Designing a minibinder against a Burkholderiales cupin

The site on this cupin from Burkholderiales posed a problem of mixed chemistry. Across a helix, a loop and a strand, hydrophobic side chains lay among charges of both signs, so a binder had to cover greasy surface without stranding polar groups. The starting design was a helical minibinder of 85 residues. All structures and binding changes described here were computed, not observed.

Target sequence: MDIEAFKRKLIADGYLEIVEKTIEPNHVIDLHSHPYDVRALVLAGSATIACSGEAPRVYQAGDILEVEAGREHTEHYGPDGYSFLVGRRHRG

Starting binder sequence: GKYDKYEEFMERIKEIFEKFLEVAERYRRNPSDEDIEELIDLMLQVIEAFNEYYEEEEEEEYDDDFYYFYMMVLSFMYRILRKLR

The two are predicted to dock like this:
Amino acid sequence: MDIEAFKRKLIADGYLEIVEKTIEPNHVIDLHSHPYDVRALVLAGSATIACSGEAPRVYQAGDILEVEAGREHTEHYGPDGYSFLVGRRHRG
Amino acid sequence: GKYDKYEEFMERIKEIFEKFLEVAERYRRNPSDEDIEELIDLMLQVIEAFNEYYEEEEEEEYDDDFYYFYMMVLSFMYRILRKLR
């Protein structure tokens, strides 16, 4: 999926806060949640995301990650860093 | 200077928003999928203009009021889009 098509889909579905991010290698984010829905396209690198009650899953370039508002999860970023385009859909 | 680029950005947003309203009214008169895609593309243009503004200004921090205004414009455009569909 090309990046422009992904952005258009984000907008169509209400993910209006669109940001490209890069995370340093081996970064860890402990268990947390957000009050908004997340949909992200992985551009480079990898991340292991573990939502509560589910087995960890590895996301690599080309993969799409979705995490609902309020869903608790952990994030473990790979040795090559991680680059992604994230859309956030604020409930309101 | 800095204020000149801010004014250019605000003028660009205004132009995009005015076109958005024009396309939305056209859609109300005669619905088409092409007009929906154009509305989405115009919203994307707002996002791109915002990103370009920050790249040109080399600012590391957003003005909170400015960012809030930007998100309000996008949210308002999205509410119009949803109401049309």

The target's helix presented Glu4, Lys7, Arg8, Ile11, Ala12 and Asp13, followed by Gly14 in the loop and Leu16, Glu17 and Ile18 on the strand. Every mutation was made in the binder, on the best design so far.

Round 1. Glutamate 37 was changed to leucine, tyrosine 68 to alanine and methionine 71 to isoleucine. Only Met71 had a steady contact, lying against target Leu16 and Glu17. The mutant was classed as affinity-reducing in the prediction and was discarded. None of the new residues engaged the target, so the lost methionine packing may have mattered.

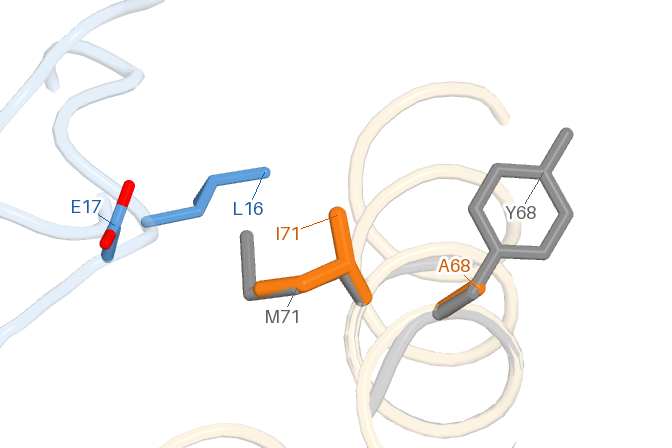
Methionine 71 to isoleucine and tyrosine 68 to alanine beside target Leu16 and Glu17, with old side chains gray, new ones orange and target residues blue. Here and below, any dashes link polar atoms that lie close in one sampled model; the text goes by what most predictions agree on, which may be fewer bonds.

Round 2. Glutamate 37 was changed to leucine, tyrosine 67 to histidine and arginine 85 to glutamine. Glu37 had no steady partner, while Tyr67 hydrogen-bonded to target Glu17 and Arg85 to the backbone of target Ala12. The predicted effect on binding was an improvement, and all three mutations were carried forward. His67 only grazed Glu17, Leu37 and Gln85 made no steady contact, and Met71 left Leu16 and Glu17. However, binder Asn51 and Tyr70 gained hydrogen bonds to the backbone of target Ile18 and Leu16, respectively, suggesting a better fit along the strand.

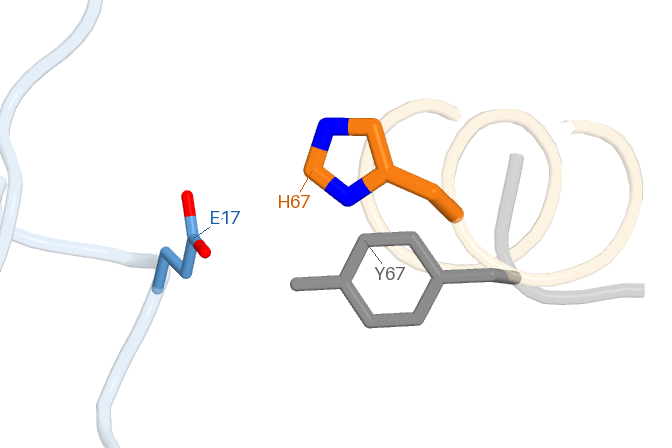
Tyrosine 67 to histidine beside target Glu17.

Round 3. Aspartate 41 was changed to glutamate, leucine 44 to isoleucine and glutamate 48 to serine. On the target, Asp41 formed a salt bridge with Arg8, Leu44 rested on Lys7 and Ile11, and Glu48 lay near the like-charged Glu4. Taken together, the mutations appeared to disfavor binding in the model. Ile44 kept its partners and Ser48 removed one repulsion, but the longer Glu41, while still bridging Arg8, approached Glu4 and may have introduced another.

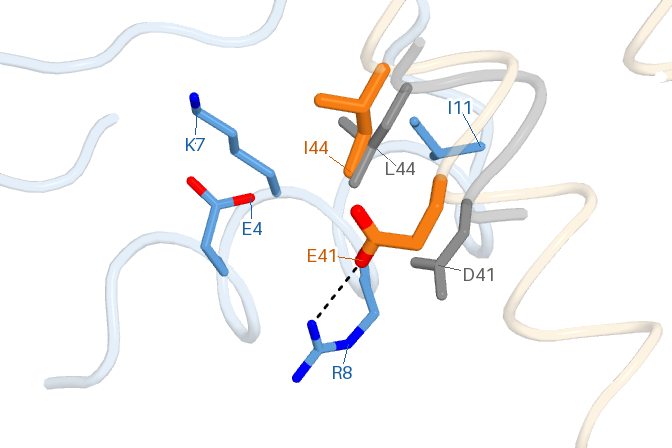
Leucine 44 to isoleucine and aspartate 41 to glutamate near target Glu4, Lys7, Arg8 and Ile11.

Round 4. Methionine 43 was changed to leucine, serine 75 to valine and tyrosine 78 to valine. Met43 covered target Ile11, and Ser75 brushed target Leu16. Tyr78 lay over target Gly14 and Leu16 and hydrogen-bonded to the Ala12 backbone. This combination severely impaired predicted binding. No reliable complex emerged, but valine has neither tyrosine's reach nor its hydroxyl, which offered one plausible cause.

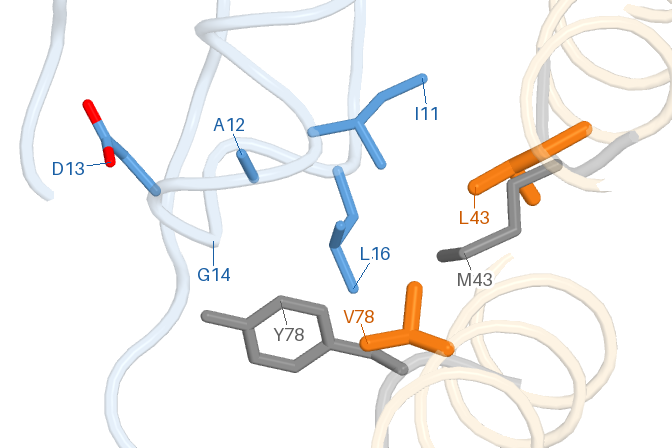
Tyrosine 78 to valine and methionine 43 to leucine near target Ile11, Ala12, Gly14 and Leu16.

Round 5. Aspartate 41 was changed to alanine, leucine 44 to phenylalanine and serine 75 to arginine. These positions had bridged target Arg8, covered Lys7 and Ile11, and brushed Leu16, respectively. Predicted binding was greatly weakened relative to the best design so far. Phe44 reached target Ile18 as well, and Arg75 made only glancing contacts. The salt bridge and binder Tyr70's bond to Leu16 both vanished, losses that the extra hydrophobic contact apparently could not repay.

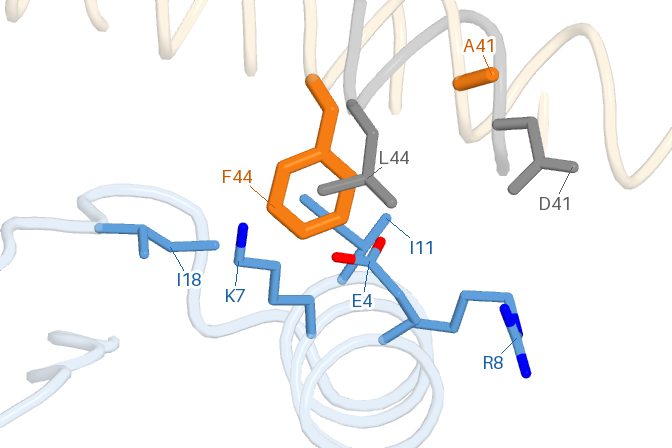
Leucine 44 to phenylalanine and aspartate 41 to alanine near target Lys7, Arg8, Ile11 and Ile18.

Round 6. Asparagine 51 was changed to valine, leucine 74 to tryptophan and tyrosine 78 to threonine. Asn51 and Tyr78 bonded to the target backbone at Ile18 and Ala12, and Leu74 pressed on target Leu16. In this variant, the modelled interaction was drastically weakened. The binder could not be placed with confidence, perhaps because two backbone anchors were replaced while a bulky ring was added.

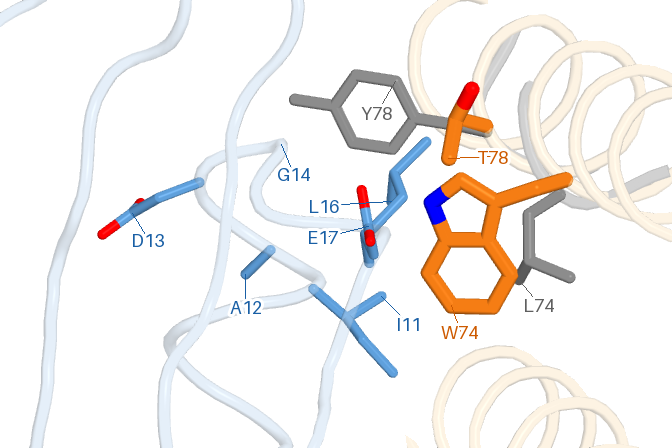
Tyrosine 78 to threonine and leucine 74 to tryptophan, overlaid on the earlier design's pose near target Ala12, Gly14 and Leu16.

Round 7. Isoleucine 40 was changed to phenylalanine, aspartate 41 to glutamate and tyrosine 70 to arginine. Ile40 met target Arg8 and Ile11, and Asp41 paired with Arg8. Tyr70 lay along target Leu16 and Glu17, bonding to the backbone of Leu16 and Ile18. The mutant was classed as affinity-reducing in the calculation. Phe40 added contact with target Ala12 and Arg70 formed a salt bridge with Glu17, but Glu41 lost Arg8. The new ion pair seemed a poor exchange for the old one and the backbone bonds.

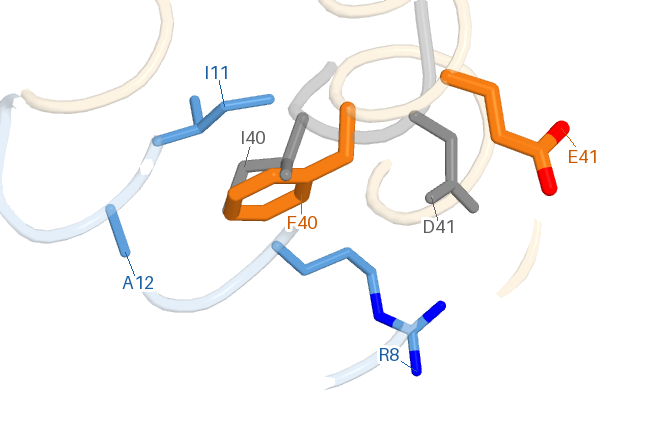
Isoleucine 40 to phenylalanine and aspartate 41 to glutamate near target Arg8, Ile11 and Ala12.

Round 8. Isoleucine 40 was changed to methionine, methionine 43 to asparagine and glutamate 48 to histidine. Ile40 and Met43 both covered target Ile11, and Glu48 sat near target Glu4. The computed effect on binding was a large reduction. No trustworthy arrangement was found, though a polar amide at position 43 would be expected to suit Ile11 poorly.

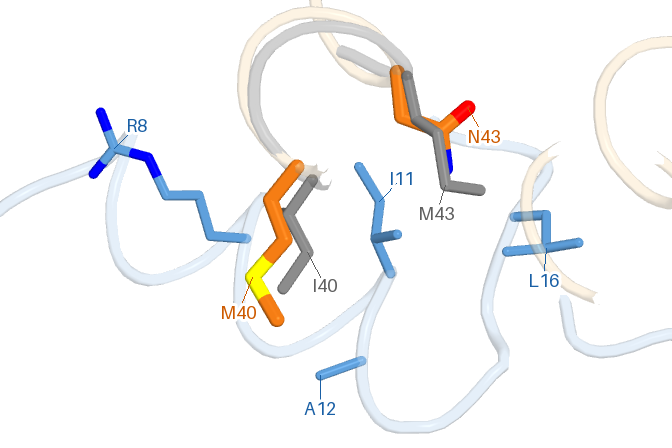
Isoleucine 40 to methionine and methionine 43 to asparagine near target Arg8, Ile11 and Ala12.

Round 9. Tyrosine 70 was changed to glutamine, methionine 71 to phenylalanine and leucine 74 to phenylalanine. Tyr70 bonded to the target strand, Met71 now leaned on target His90, and Leu74 met target Leu16. Together, these appeared to disfavor predicted binding strongly. The binder had no dependable position, possibly because the tyrosine anchor was gone and two rigid rings crowded its neighborhood.

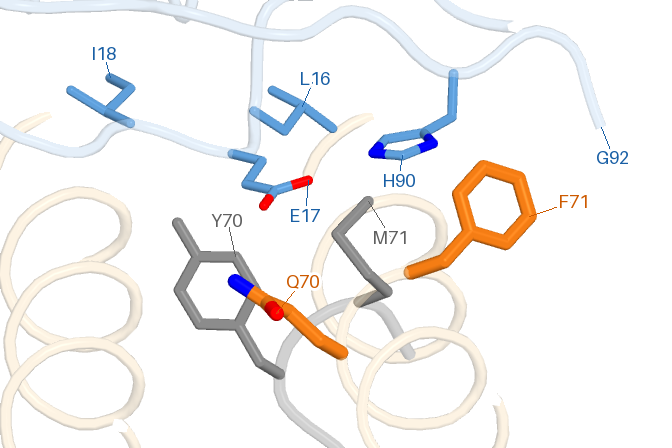
Tyrosine 70 to glutamine and methionine 71 to phenylalanine near target Leu16, Glu17, Ile18 and His90.

Round 10. Asparagine 51 was changed to leucine, tyrosine 70 to tryptophan and leucine 74 to isoleucine. The first two bonded to the target strand's backbone, and Leu74 touched target Leu16. The set greatly impaired modelled binding. Ile74 kept its contact, but Leu51 only skimmed target Ile18 and Trp70 only skimmed Leu16. Hydrophobic bulk apparently could not replace well-placed hydrogen bonds, even with a new salt bridge from binder Glu48 to target Lys7.

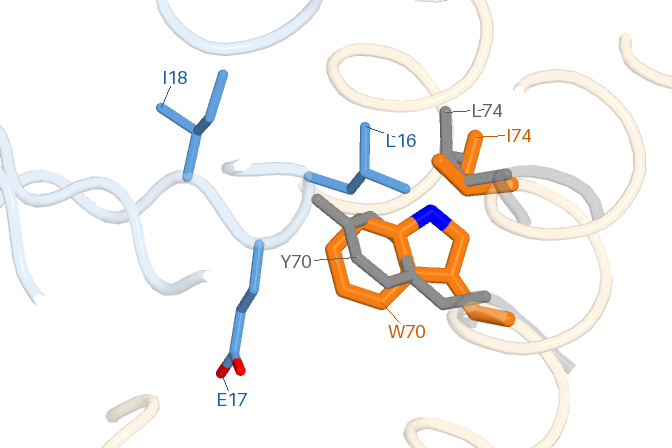
Tyrosine 70 to tryptophan and leucine 74 to isoleucine beside target Leu16, Glu17 and Ile18.

Round 11. Leucine 44 was changed to valine, methionine 71 to leucine and tyrosine 78 to tryptophan. On the target, Leu44 covered Lys7 and Ile11, Met71 touched His90, and Tyr78 spanned Ala12, Gly14 and Leu16. Binding was predicted to be much weaker than for the best design so far. Leu71 kept His90, Val44 lost Lys7, and Trp78 retained its packing but bonded to the backbone of Ile11 instead of Ala12. These modest shifts did not fully explain so large a decline.

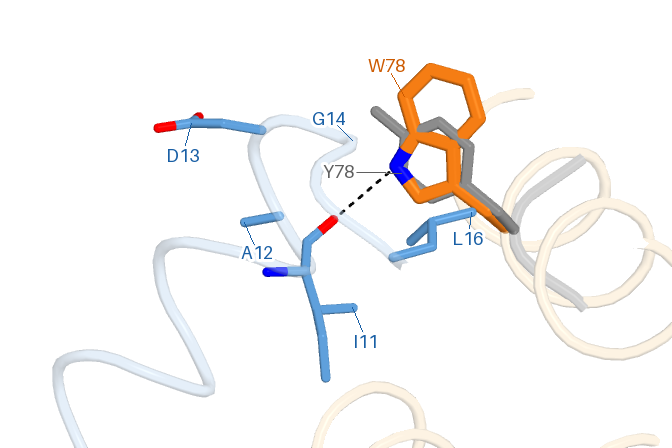
Tyrosine 78 to tryptophan near target Ile11, Ala12, Gly14 and Leu16.

Round 12. Leucine 44 was changed to lysine, isoleucine 47 to methionine and tyrosine 78 to arginine. Leu44 and Ile47 shared target Ile11, Ile47 also reached target Ile18, and Tyr78 covered the target loop. In this variant, the predicted interaction was severely weakened. No convincing complex formed. Two positive charges had been placed against hydrophobic surface, one near target Lys7 and Arg8, which was probably costly.

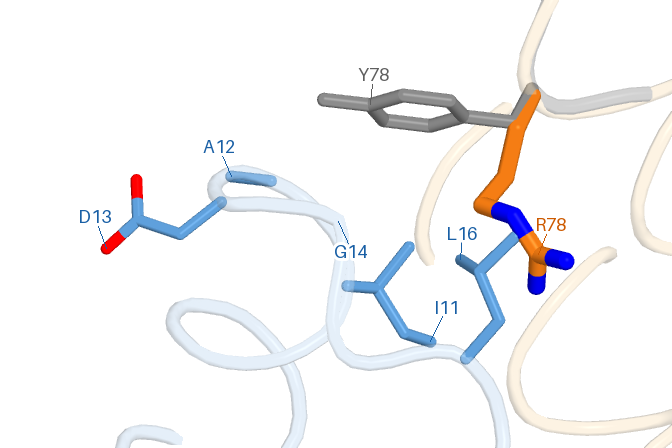
Tyrosine 78 to arginine, overlaid on the earlier design's pose near target Ala12, Asp13, Gly14 and Leu16.

Round 13. Leucine 44 was changed to arginine, methionine 71 to glutamine and arginine 79 to lysine. Leu44 met target Lys7 and Ile11, Met71 met target His90, and Arg79 had no steady partner. The mutant was classed as strongly affinity-reducing in the model. Gln71 gained a hydrogen bond to His90, but Arg44 touched only Ile11, and binder Asp41 lost its bridge to target Arg8. Added positive charge may have unsettled this basic patch.

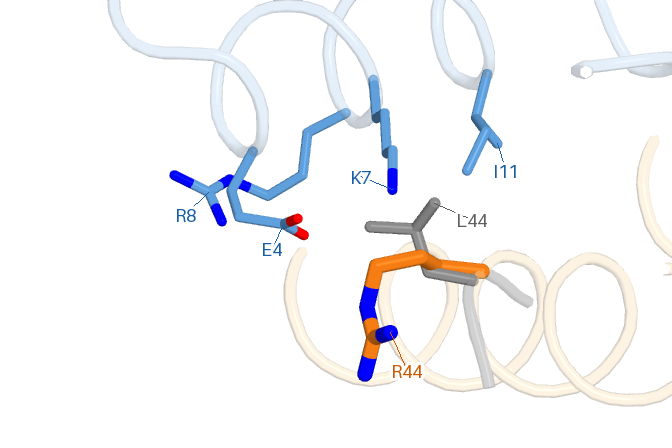
Leucine 44 to arginine near target Glu4, Lys7, Arg8 and Ile11.

Round 14. Glutamate 59 was changed to glycine, methionine 71 to isoleucine and leucine 74 to methionine. Glu59, in a binder loop, had no steady contact, while Met71 touched target His90 and Leu74 target Leu16. The predicted effect was essentially neutral, and the mutations were not kept. Met74 still covered Leu16, and Ile71 only brushed target Glu17 and His90. Unlike in round 1, Ile71 came without evident cost, perhaps because Met71 had already left Leu16.

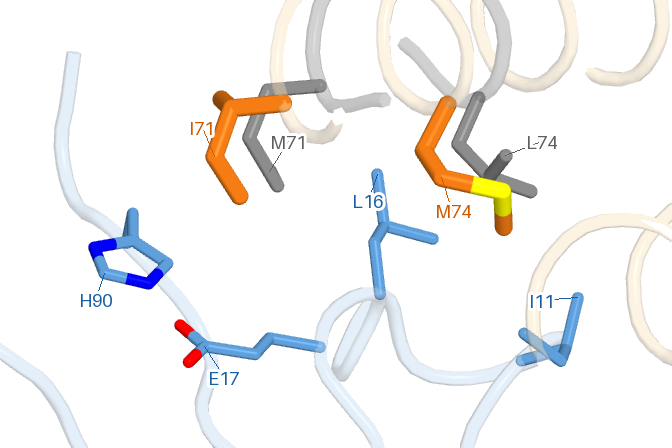
Methionine 71 to isoleucine and leucine 74 to methionine near target Leu16, Glu17 and His90.

Round 15. Glutamate 18 was changed to lysine, isoleucine 47 to asparagine and leucine 74 to methionine. Binder Glu18 had no steady contact, Ile47 lay against target Ile11 and Ile18, and Leu74 against target Leu16. Taken together, these appeared to favor binding in the prediction, and all were carried forward. Lys18 stayed out of contact and Met74 kept Leu16. Asn47 hydrogen-bonded to the Ile18 backbone, which binder Tyr70 released, while binder His67 and Met71 settled onto target Glu17 and Leu44 onto target Arg8. An amide suits a strand's exposed peptide groups, making Asn47 a likely contributor, although it was never tested alone.

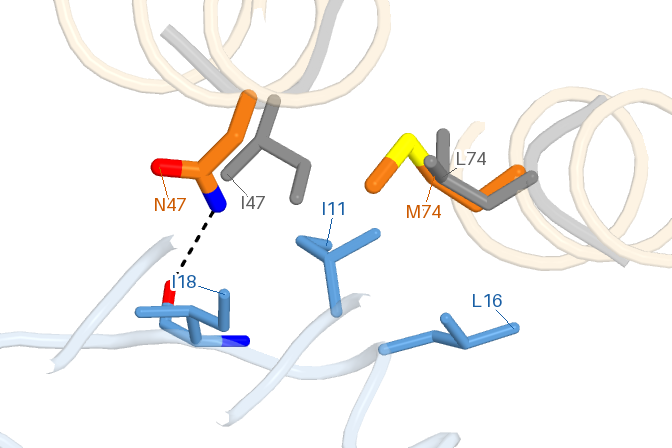
Isoleucine 47 to asparagine and leucine 74 to methionine near target Ile11, Leu16 and Ile18.

Round 16. Lysine 2 was changed to arginine, valine 46 to isoleucine and serine 75 to glutamine. Only Ser75 reached the target, grazing Leu16. The set left predicted binding about where it was and was not retained. Gln75 likewise grazed Leu16 and the others made no steady contact, so the interface probably changed little.

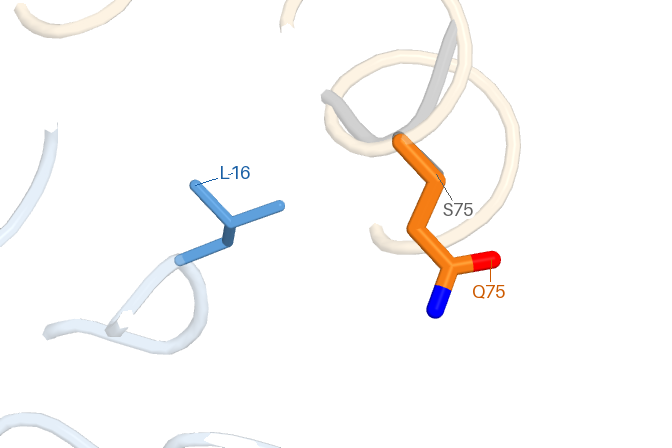
Serine 75 to glutamine beside target Leu16.

Round 17. Leucine 44 was changed to aspartate, asparagine 47 to leucine and tyrosine 70 to threonine. Leu44 covered target Lys7, Arg8 and Ile11, while Asn47 and Tyr70 bonded to the target backbone at Ile18 and Leu16. Computed binding was greatly weakened relative to the best design so far. Asp44 bridged Lys7 but neared target Glu4, and binder Asp41 lost Arg8. Leu47 packed against Ile11 and Ile18, and Thr70 made no steady contact. Losing both backbone bonds probably compounded the disturbed charge pairing.

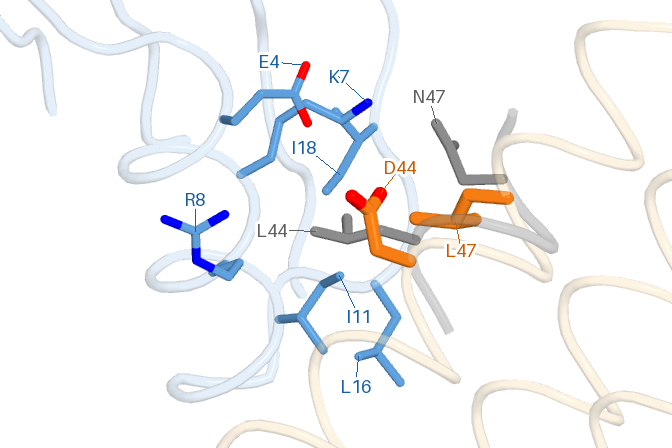
Leucine 44 to aspartate and asparagine 47 to leucine near target Glu4, Lys7, Arg8, Ile11 and Ile18.

The best design overall came from round 15 and combined Leu37, His67 and Gln85 with Lys18, Asn47 and Met74. It was predicted to bind far better than the starting design, through a confidently modelled interface.

Final binder sequence: GKYDKYEEFMERIKEIFKKFLEVAERYRRNPSDEDILELIDLMLQVNEAFNEYYEEEEEEEYDDDFHYFYMMVMSFMYRILRKLQ

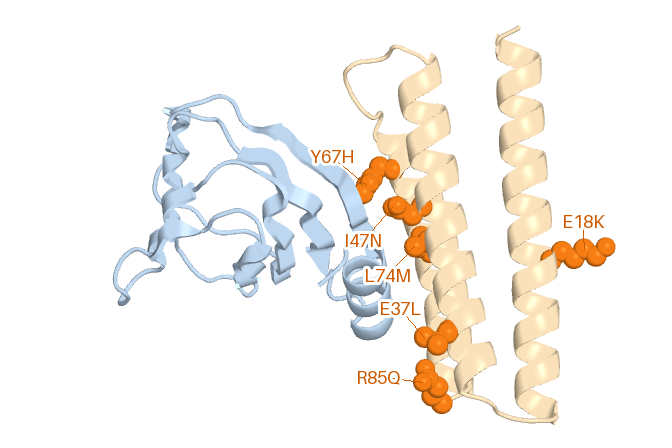
The whole final complex, with the target pale blue, the binder pale orange and side chains that differ from the start as orange spheres.

Because mutations came in groups, the preferences at single positions remained inferences. Against the target helix, the predictions favored hydrophobic Ile40, Met43 and Leu44 around target Ile11, with the short Asp41 paired to target Arg8. Along the target strand, they favored side chains able to hydrogen-bond to the backbone, Asn47 at Ile18 and Tyr70 at Leu16. Flexible Met74 covered target Leu16, and His67 and Met71 lay against target Glu17. At the target loop, Tyr78 supplied both a ring over Gly14 and Leu16 and hydrogen bonds to the backbone of Ala12 and Gly14.

Every variant that replaced binder Leu44, Tyr70 or Tyr78 was predicted to bind less well, as was every one that altered Ile40, Asp41, Met43 or Asn51. The predictions argued against charge at position 44, aromatic bulk at position 74, and trading backbone hydrogen bonds for extra hydrophobic surface or a new salt bridge.